# Designing a minibinder against bacterial phosphoenolpyruvate carboxykinase

The target, a bacterial phosphoenolpyruvate carboxykinase, has the sequence: MSGQTLVNLAKKDHPGKIEGQVYCIVVDREEYRKITSEIGGIRISFLFDENQHADDIKDTDDDNSAQAKLRVHHGYIPEMNIKERAFDSGSNWALYKSEGKYVLQDDSLESSSLPDKLVVLEPDFKTGDIYLRNNLGNNEFDQSLIPDPLGYPLNQILMIILLSLRKGVLLHACGIDDSGQGYLFAGNSTHGKSTIAKLWSENHVAVLNDDRIIVREKDGDFWMYGTPWHGDFKELSLKGLPIRKIFFLRHSEKNSAVPRKGAEAVSMLFTRSFPPLWDKKGMDYTLGLLDRMASKLSCYELNFLPDKRIIDFVRDI

The starting design, a 64-residue minibinder, has the sequence: MSEEKKERKKLYREMFYEFVKDLKEELGYSFNYGFRRRLLEFFEELFRNFGFDDFDEEDEELIK

The target site includes a largely hydrophobic stretch around F270, F274 and L277, a loop near S89 and W93, and a polar patch around H172 and R212. The binder meets it with its first two helices and nearby loops. All structures here are computer models, and all outcomes are predictions drawn from them, not measurements.

Each mutant is made from the running best and compared with it. Substitutions always refer to the binder.

## 1. S30Q

Binder loop residue S30 pairs backbone to backbone with target S89, makes a further hydrogen bond to that backbone, and rests against target G90. What happens with a longer polar side chain?

Result: Predicted binding is much weaker, and the starting design stays. The model cannot place the mutant reliably, so its contacts are unknown. A small serine may suit this close approach between backbones better than glutamine.

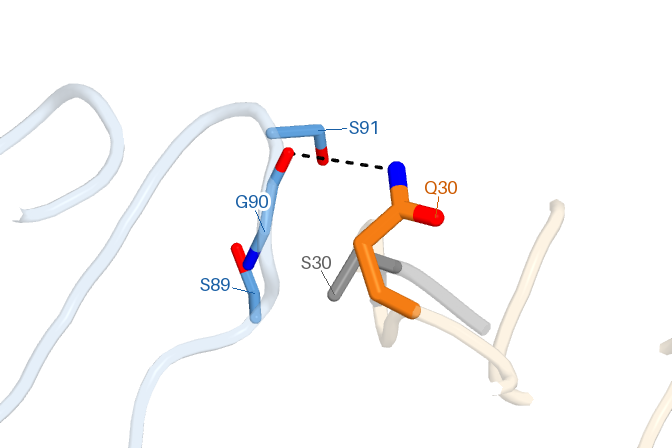
S30Q beside target S89, G90 and S91, with the old side chain gray, the new one orange and target residues blue. Only one of the repeated predictions is pictured each time, with dashes for its possible hydrogen bonds; the text counts only contacts that most of the models share.

## 2. E18M/E26Q/G28A

In helix 1, binder E18 grazes target N188. Binder E26 forms a salt bridge with target R212, makes backbone hydrogen bonds with Y152 and R212, and contacts H172 and F274, with the like-charged D211 nearby. Binder loop residue G28 brushes target S91, N92, W93 and Y152. How does the design respond to losing two acids and a glycine?

Result: The mutant is strongly disfavored by the calculation and yields no trustworthy complex. Glutamine cannot form the R212 salt bridge, which is a plausible cost, but no single substitution can be blamed.

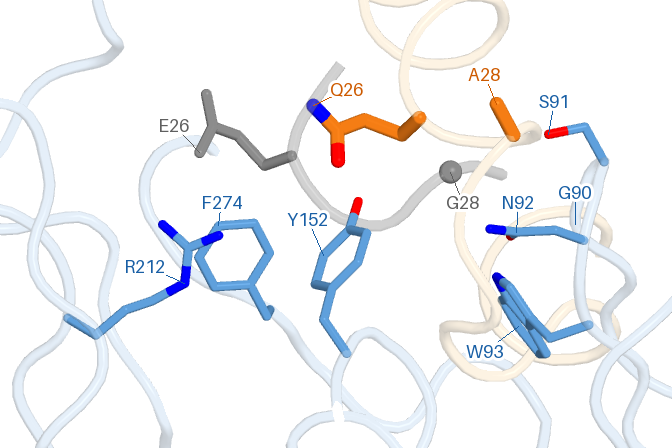
E26Q and G28A, laid onto the earlier design's pose, near target W93, Y152, R212 and F274.

## 3. F42L

Binder F42, in helix 2, lies against target F270, M283 and L287. Can leucine stand in for the ring?

Result: Predicted binding is essentially unchanged, and the starting design is kept. L42 still reaches F270 and M283, though not L287. A smaller hydrophobic side chain appears sufficient here.

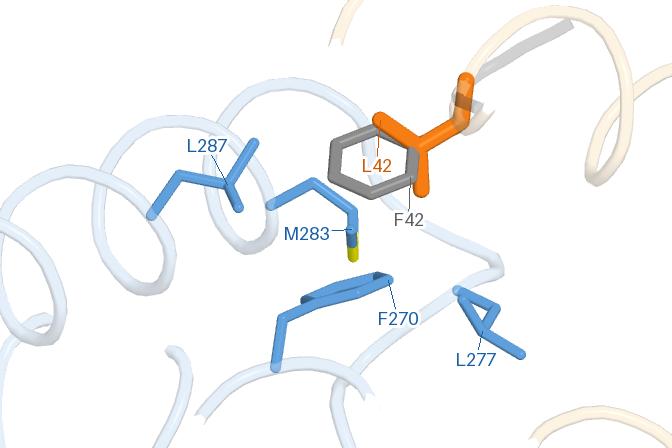
F42L with target F270, L277, M283 and L287.

## 4. G28V

Binder G28 only skims target S91, N92, W93 and Y152. What does a branched side chain do in this loop?

Result: Predicted affinity is lower. V28 makes firmer contact with target N92, Y152 and P153, and binder F47 now meets target S267, so the contacts do not explain the decline. Glycine may allow a backbone turn that valine strains.

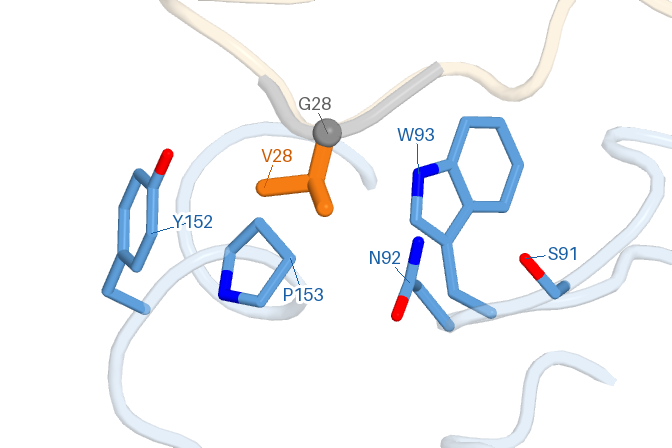
G28V among target S91, N92, W93, Y152 and P153.

## 5. R8E/Y29M/E60L

Binder loop residue Y29 sits against target W93 and L277. Binder R8 in helix 1 and E60 in helix 3 make no lasting target contact. What comes of changing all three?

Result: Predicted binding is improved, and this mutant becomes the running best. M29 keeps W93 and trades L277 for target F87. Elsewhere, binder E18 gains a hydrogen bond to target H191, and binder F47 meets target S267.

Flexible methionine may fit well against the two aromatic rings. E8 and L60 remain off the interface but could affect the binder's fold or charge, so the credit belongs to the set.

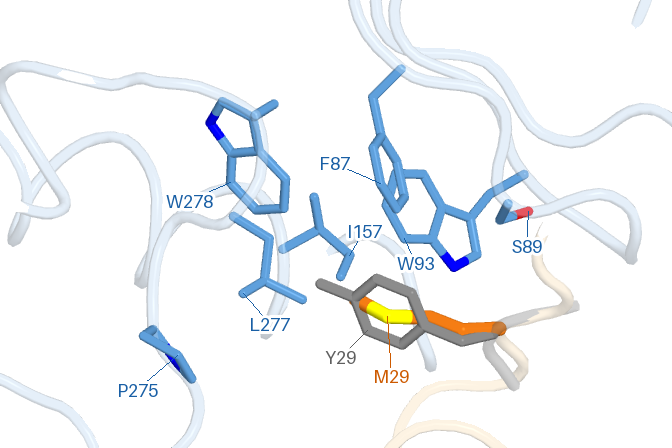
Y29M with surrounding target residues including F87, W93 and L277.

## 6. L27K/G28Y/F35M

Binder L27, in helix 1, contacts target I157 and F274 and makes a backbone hydrogen bond with W93. Binder G28 lightly touches the target around W93 and Y152, while binder F35 in helix 2 rests on target F87 and L277. How do lysine, tyrosine and methionine fare in their places?

Result: Predicted binding is greatly reduced, and no dependable binding position emerges. A charge among hydrophobic neighbors, a bulky ring in place of glycine and the loss of the F35 ring could each contribute.

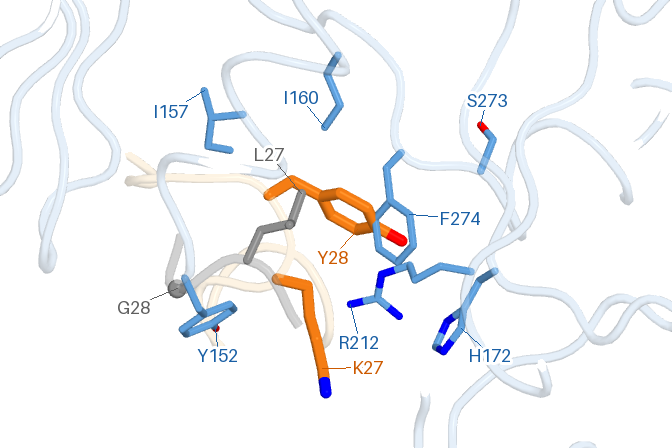
G28Y and L27K, laid onto the earlier design's pose, near target Y152, I157, I160 and F274.

## 7. S30Q

In the running best, which carries R8E/Y29M/E60L, binder S30 pairs its backbone with that of target S89. How does glutamine behave in this setting?

Result: The substitution is predicted to be deleterious, though less severely than in mutant 1. Q30 keeps the backbone pairing and touches target G90, while binder E18 loses a hydrogen bond to target N188. The local contacts show no clear cause, but serine is preferred in both backgrounds.

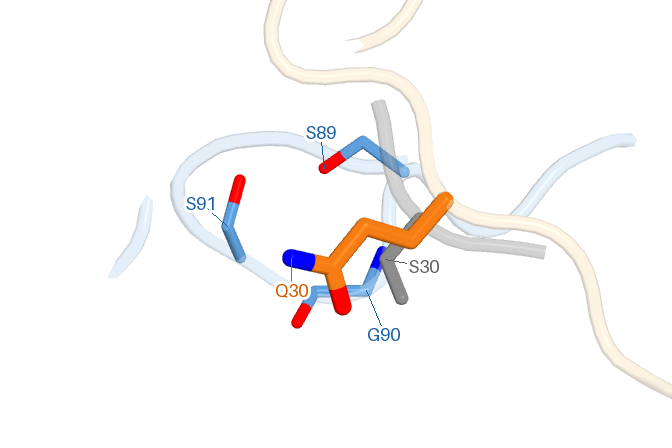
S30Q next to target S89, G90 and S91.

## 8. E26D

Binder E26 forms its salt bridge with target R212 near the like-charged D211, contacts H172 and F274, and makes a backbone hydrogen bond with Y152. What if the acid is one carbon shorter?

Result: Predicted binding is stronger, and E26D joins R8E/Y29M/E60L in the running best. D26 keeps the salt bridge, the Y152 bond and the F274 contact, and now hydrogen-bonds to H172. Binder D22 gains a hydrogen bond to target N188, while binder E18 exchanges its own bond to N188 for simple contact. The shorter side chain probably seats the same charge more comfortably in this polar patch.

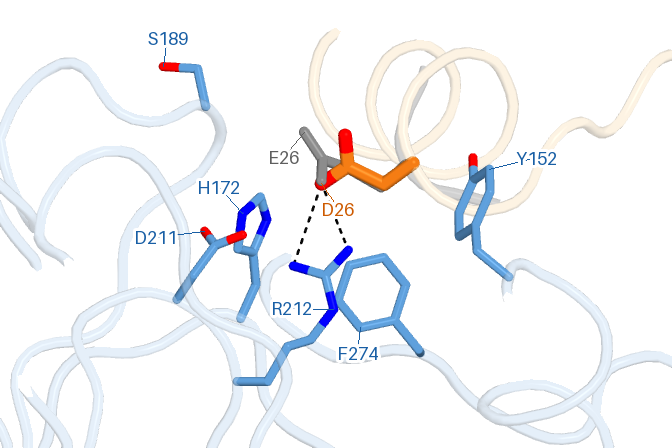
E26D with target Y152, H172, S189, D211, R212 and F274.

## 9. L46F

Binder L46, in helix 2, nestles against target S267 and F270. How does an aromatic ring compare?

Result: The calculation disfavors the mutant. F46 keeps both partners and adds target L287, and binder F19 reaches target L277. However, binder Y12 loses its hydrogen bond to target E264, and binder F47 leaves target S267. The ring may shift its neighbors, at a cost that could depend on the surrounding residues.

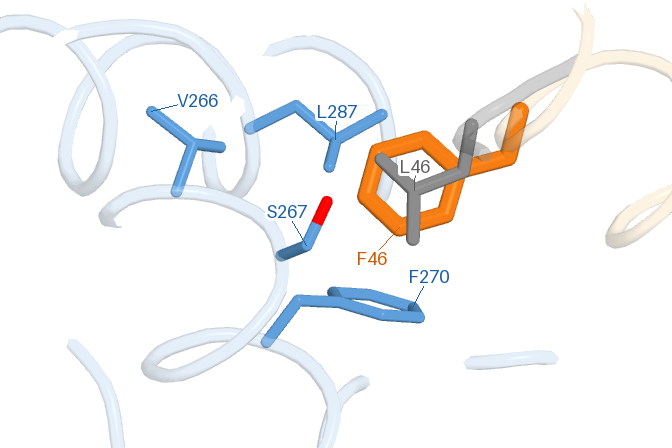
L46F against target V266, S267, F270 and L287.

## 10. F43M

Binder F43, also in helix 2, leans on target F270 and T271. Can methionine do the same job?

Result: Predicted affinity is much lower. M43 retains F270 but loses T271, and binder E18 loses contact with target N188. These modest changes only partly account for so large a drop. The broad, rigid ring may both cover the target and brace the binder's helices.

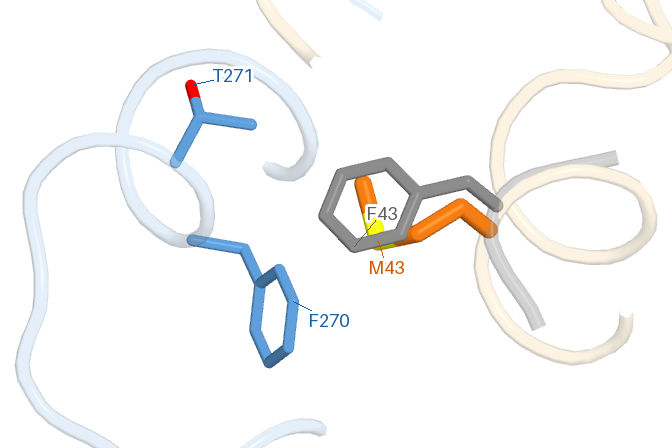
F43M beside target F270 and T271.

## 11. M15D

Binder M15, in helix 1, covers target S267, M268 and T271, with target arginines nearby. What does an acid do here?

Result: Predicted binding is reduced. D15 forms salt bridges with target R250 and R272 and keeps T271, but gives up S267 and M268. Binder L46 also reaches target L287. Charged groups must shed water to pair up, so the bridges may not repay the lost methionine contacts in this background.

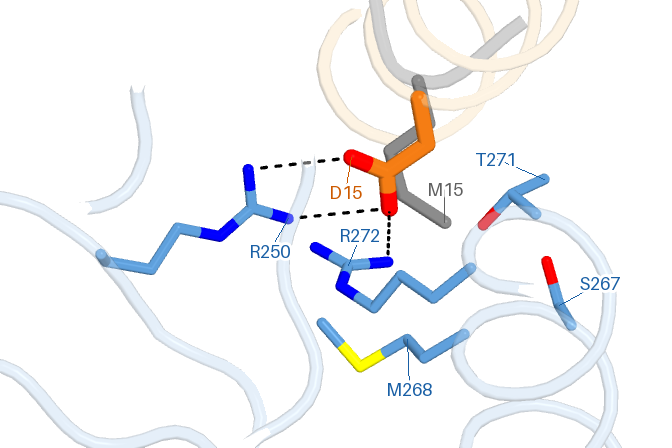
M15D with target R250, S267, M268, T271 and R272.

## 12. L11E

Binder L11, one helical turn before M15, has no persistent contact with the target. What follows from putting glutamate there?

Result: Predicted binding is weaker. E11 forms a salt bridge with target R250, while binder E25 loses its backbone hydrogen bond to target Y152. An exposed salt bridge is often worth little, and this one may pull helix 1 slightly out of position.

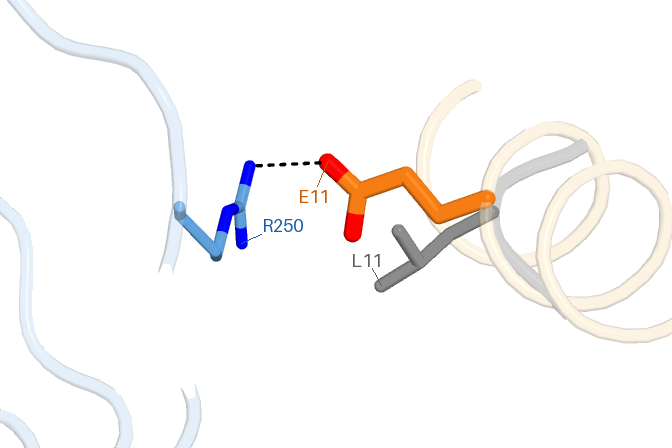
L11E near target R250.

## 13. D22S

Binder D22, in helix 1, touches and hydrogen-bonds to target H172 and N188. How does a small, uncharged hydroxyl group compare?

Result: The substitution is predicted to be neutral, and the running best keeps D22. S22 bonds to both partners, suggesting that the charge is not essential.

Elsewhere, binder Y12 and D26 lose their hydrogen bonds to target E264 and H172, respectively, and binder E18 leaves target N188. None of these contacts looks decisive by itself.

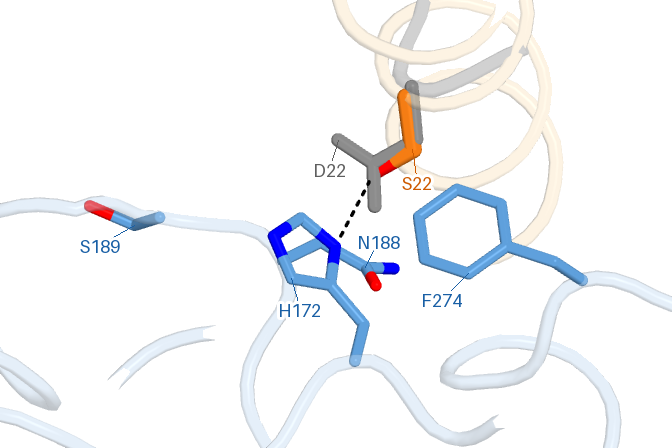
D22S with target H172, N188, S189 and F274.

## 14. M15D/D22S/F42I

Binder M15 covers target S267, M268 and T271, binder D22 bonds to target H172 and N188, and binder F42 meets target F270, M283 and L287. What is the effect of shrinking all three?

Result: Predicted affinity is lower. D15 again bridges to target R250 and R272, S22 only grazes its partners, and I42 misses L287. Binder D26 loses its bond to H172, although binder L39 and L46 gain contact with target L277 and L287, respectively. M15D alone is also disfavored, so this mutant says little about isoleucine at position 42.

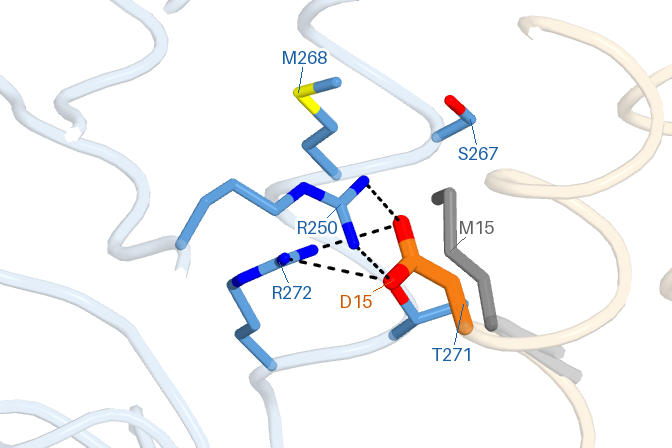
M15D in this triple mutant, with target R250, S267, M268, T271 and R272.

## 15. K64Q

Binder K64 ends the chain and makes no steady contact with the target. Does neutralizing its side chain matter?

Result: The mutant is disfavored by the calculation. Q64 also stays clear of the target, and the contacts offer no explanation.

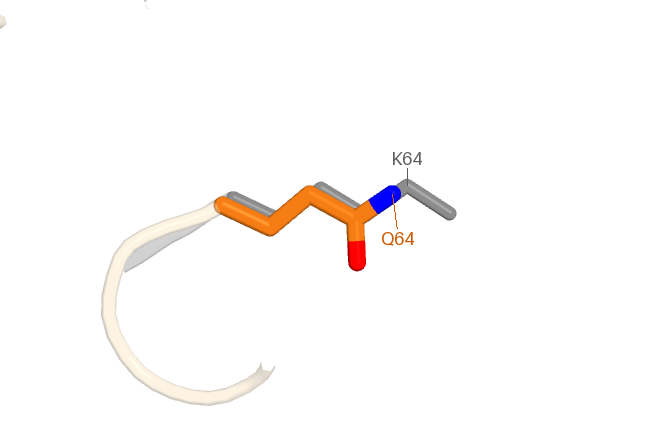
K64Q, with no target residue close enough to be drawn.

## 16. M15D/S30Q/F35L

Binder M15 lies on target S267, M268 and T271. Binder S30 hydrogen-bonds to the backbone of target S89 and G90, and binder F35 spans target F87 and L277. How does this combination fare?

Result: Predicted binding is reduced. D15 makes its salt bridges with target R250 and R272. Q30 keeps the backbone pairing with S89 and touches G90 and S91, but loses serine's other hydrogen bonds. L35 reaches only F87. Since M15D and S30Q are each disfavored alone, the effect of F35L remains unclear.

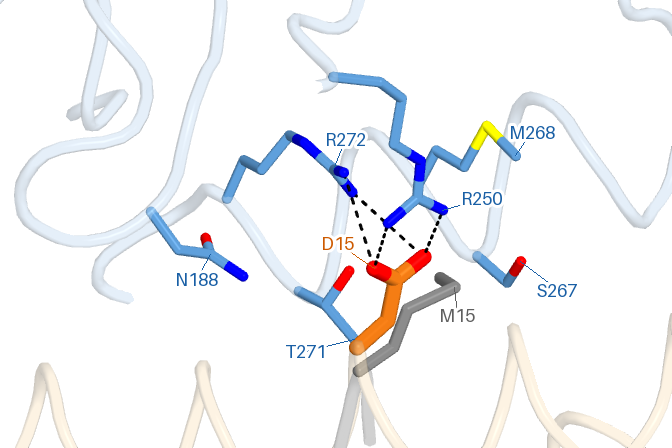
M15D in this combination, with target N188, R250, S267, M268, T271 and R272.

## 17. M15D/L46F/F50L

Binder M15 contacts target S267, M268 and T271, and binder L46 contacts target S267 and F270. Binder F50, in the loop after helix 2, rests on target A263 and E264. What do these three substitutions do together?

Result: Predicted binding is about the same, so the running best stands. D15 bridges to target R250 and R272, F46 adds target V266 and L287, and L50 keeps both partners. Binder Y12 settles against target E264 and M268, while binder D26 loses its bond to target H172.

M15D and L46F are each deleterious alone in the predictions, so the effects do not simply add. Perhaps the smaller L50 makes room for F46 while Y12 covers the surface that M15 vacates, but these possibilities are not tested separately.

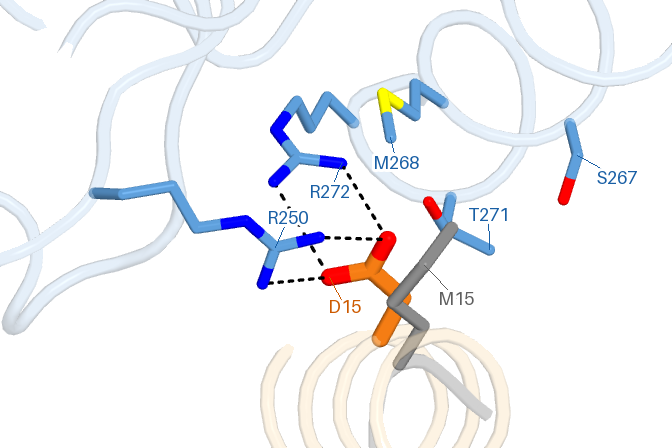
M15D in this mutant, near target R250, S267, M268, T271 and R272.

## The final design

The overall best is mutant 8, which carries R8E/E26D/Y29M/E60L. Its predicted binding is much stronger than that of the starting design, and its interface is modeled with confidence.

Its sequence is: MSEEKKEEKKLYREMFYEFVKDLKEDLGMSFNYGFRRRLLEFFEELFRNFGFDDFDEEDLELIK

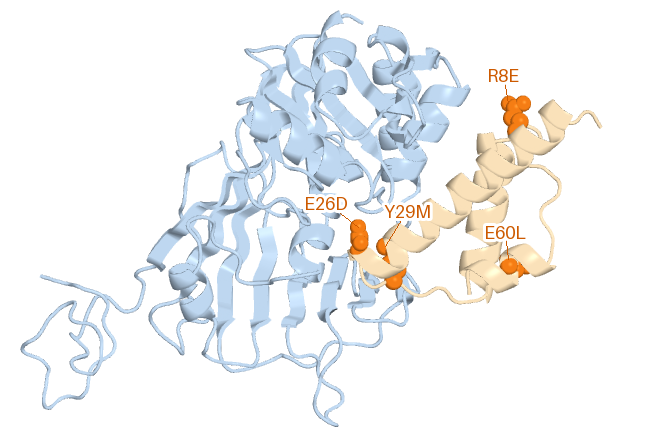
The final complex, with the target pale blue, the binder pale orange and side chains that differ from the start shown as orange spheres.

## What this target wants from a binder

The predictions favor hydrophobic cover around target F270, supplied by binder F19, F42, F43 and L46 and flanked by M15, F47 and F50. Position 43 strongly prefers phenylalanine to methionine, whereas position 42 accepts leucine. Methionine at 15 and leucine at 46 are the safer choices, since aspartate and phenylalanine there break even only when combined with each other and F50L.

At the polar patch, the calculation favors aspartate at binder position 26, paired with target R212, and a small hydrogen-bonding residue, aspartate or serine, at 22, facing target H172 and N188.

Near target F87 and W93, the favored design has hydrophobic L27, M29 and F35, though none is tested alone. The binder loop here does best in the models with glycine at 28 and serine at 30, whose backbone pairs with target S89.

The predictions argue against enlarging those two small residues, and against adding an acid at 11 or 15 merely to reach a target arginine. An extra contact or salt bridge does not guarantee higher predicted affinity, and even a residue away from the interface, such as binder K64, can change the computed outcome.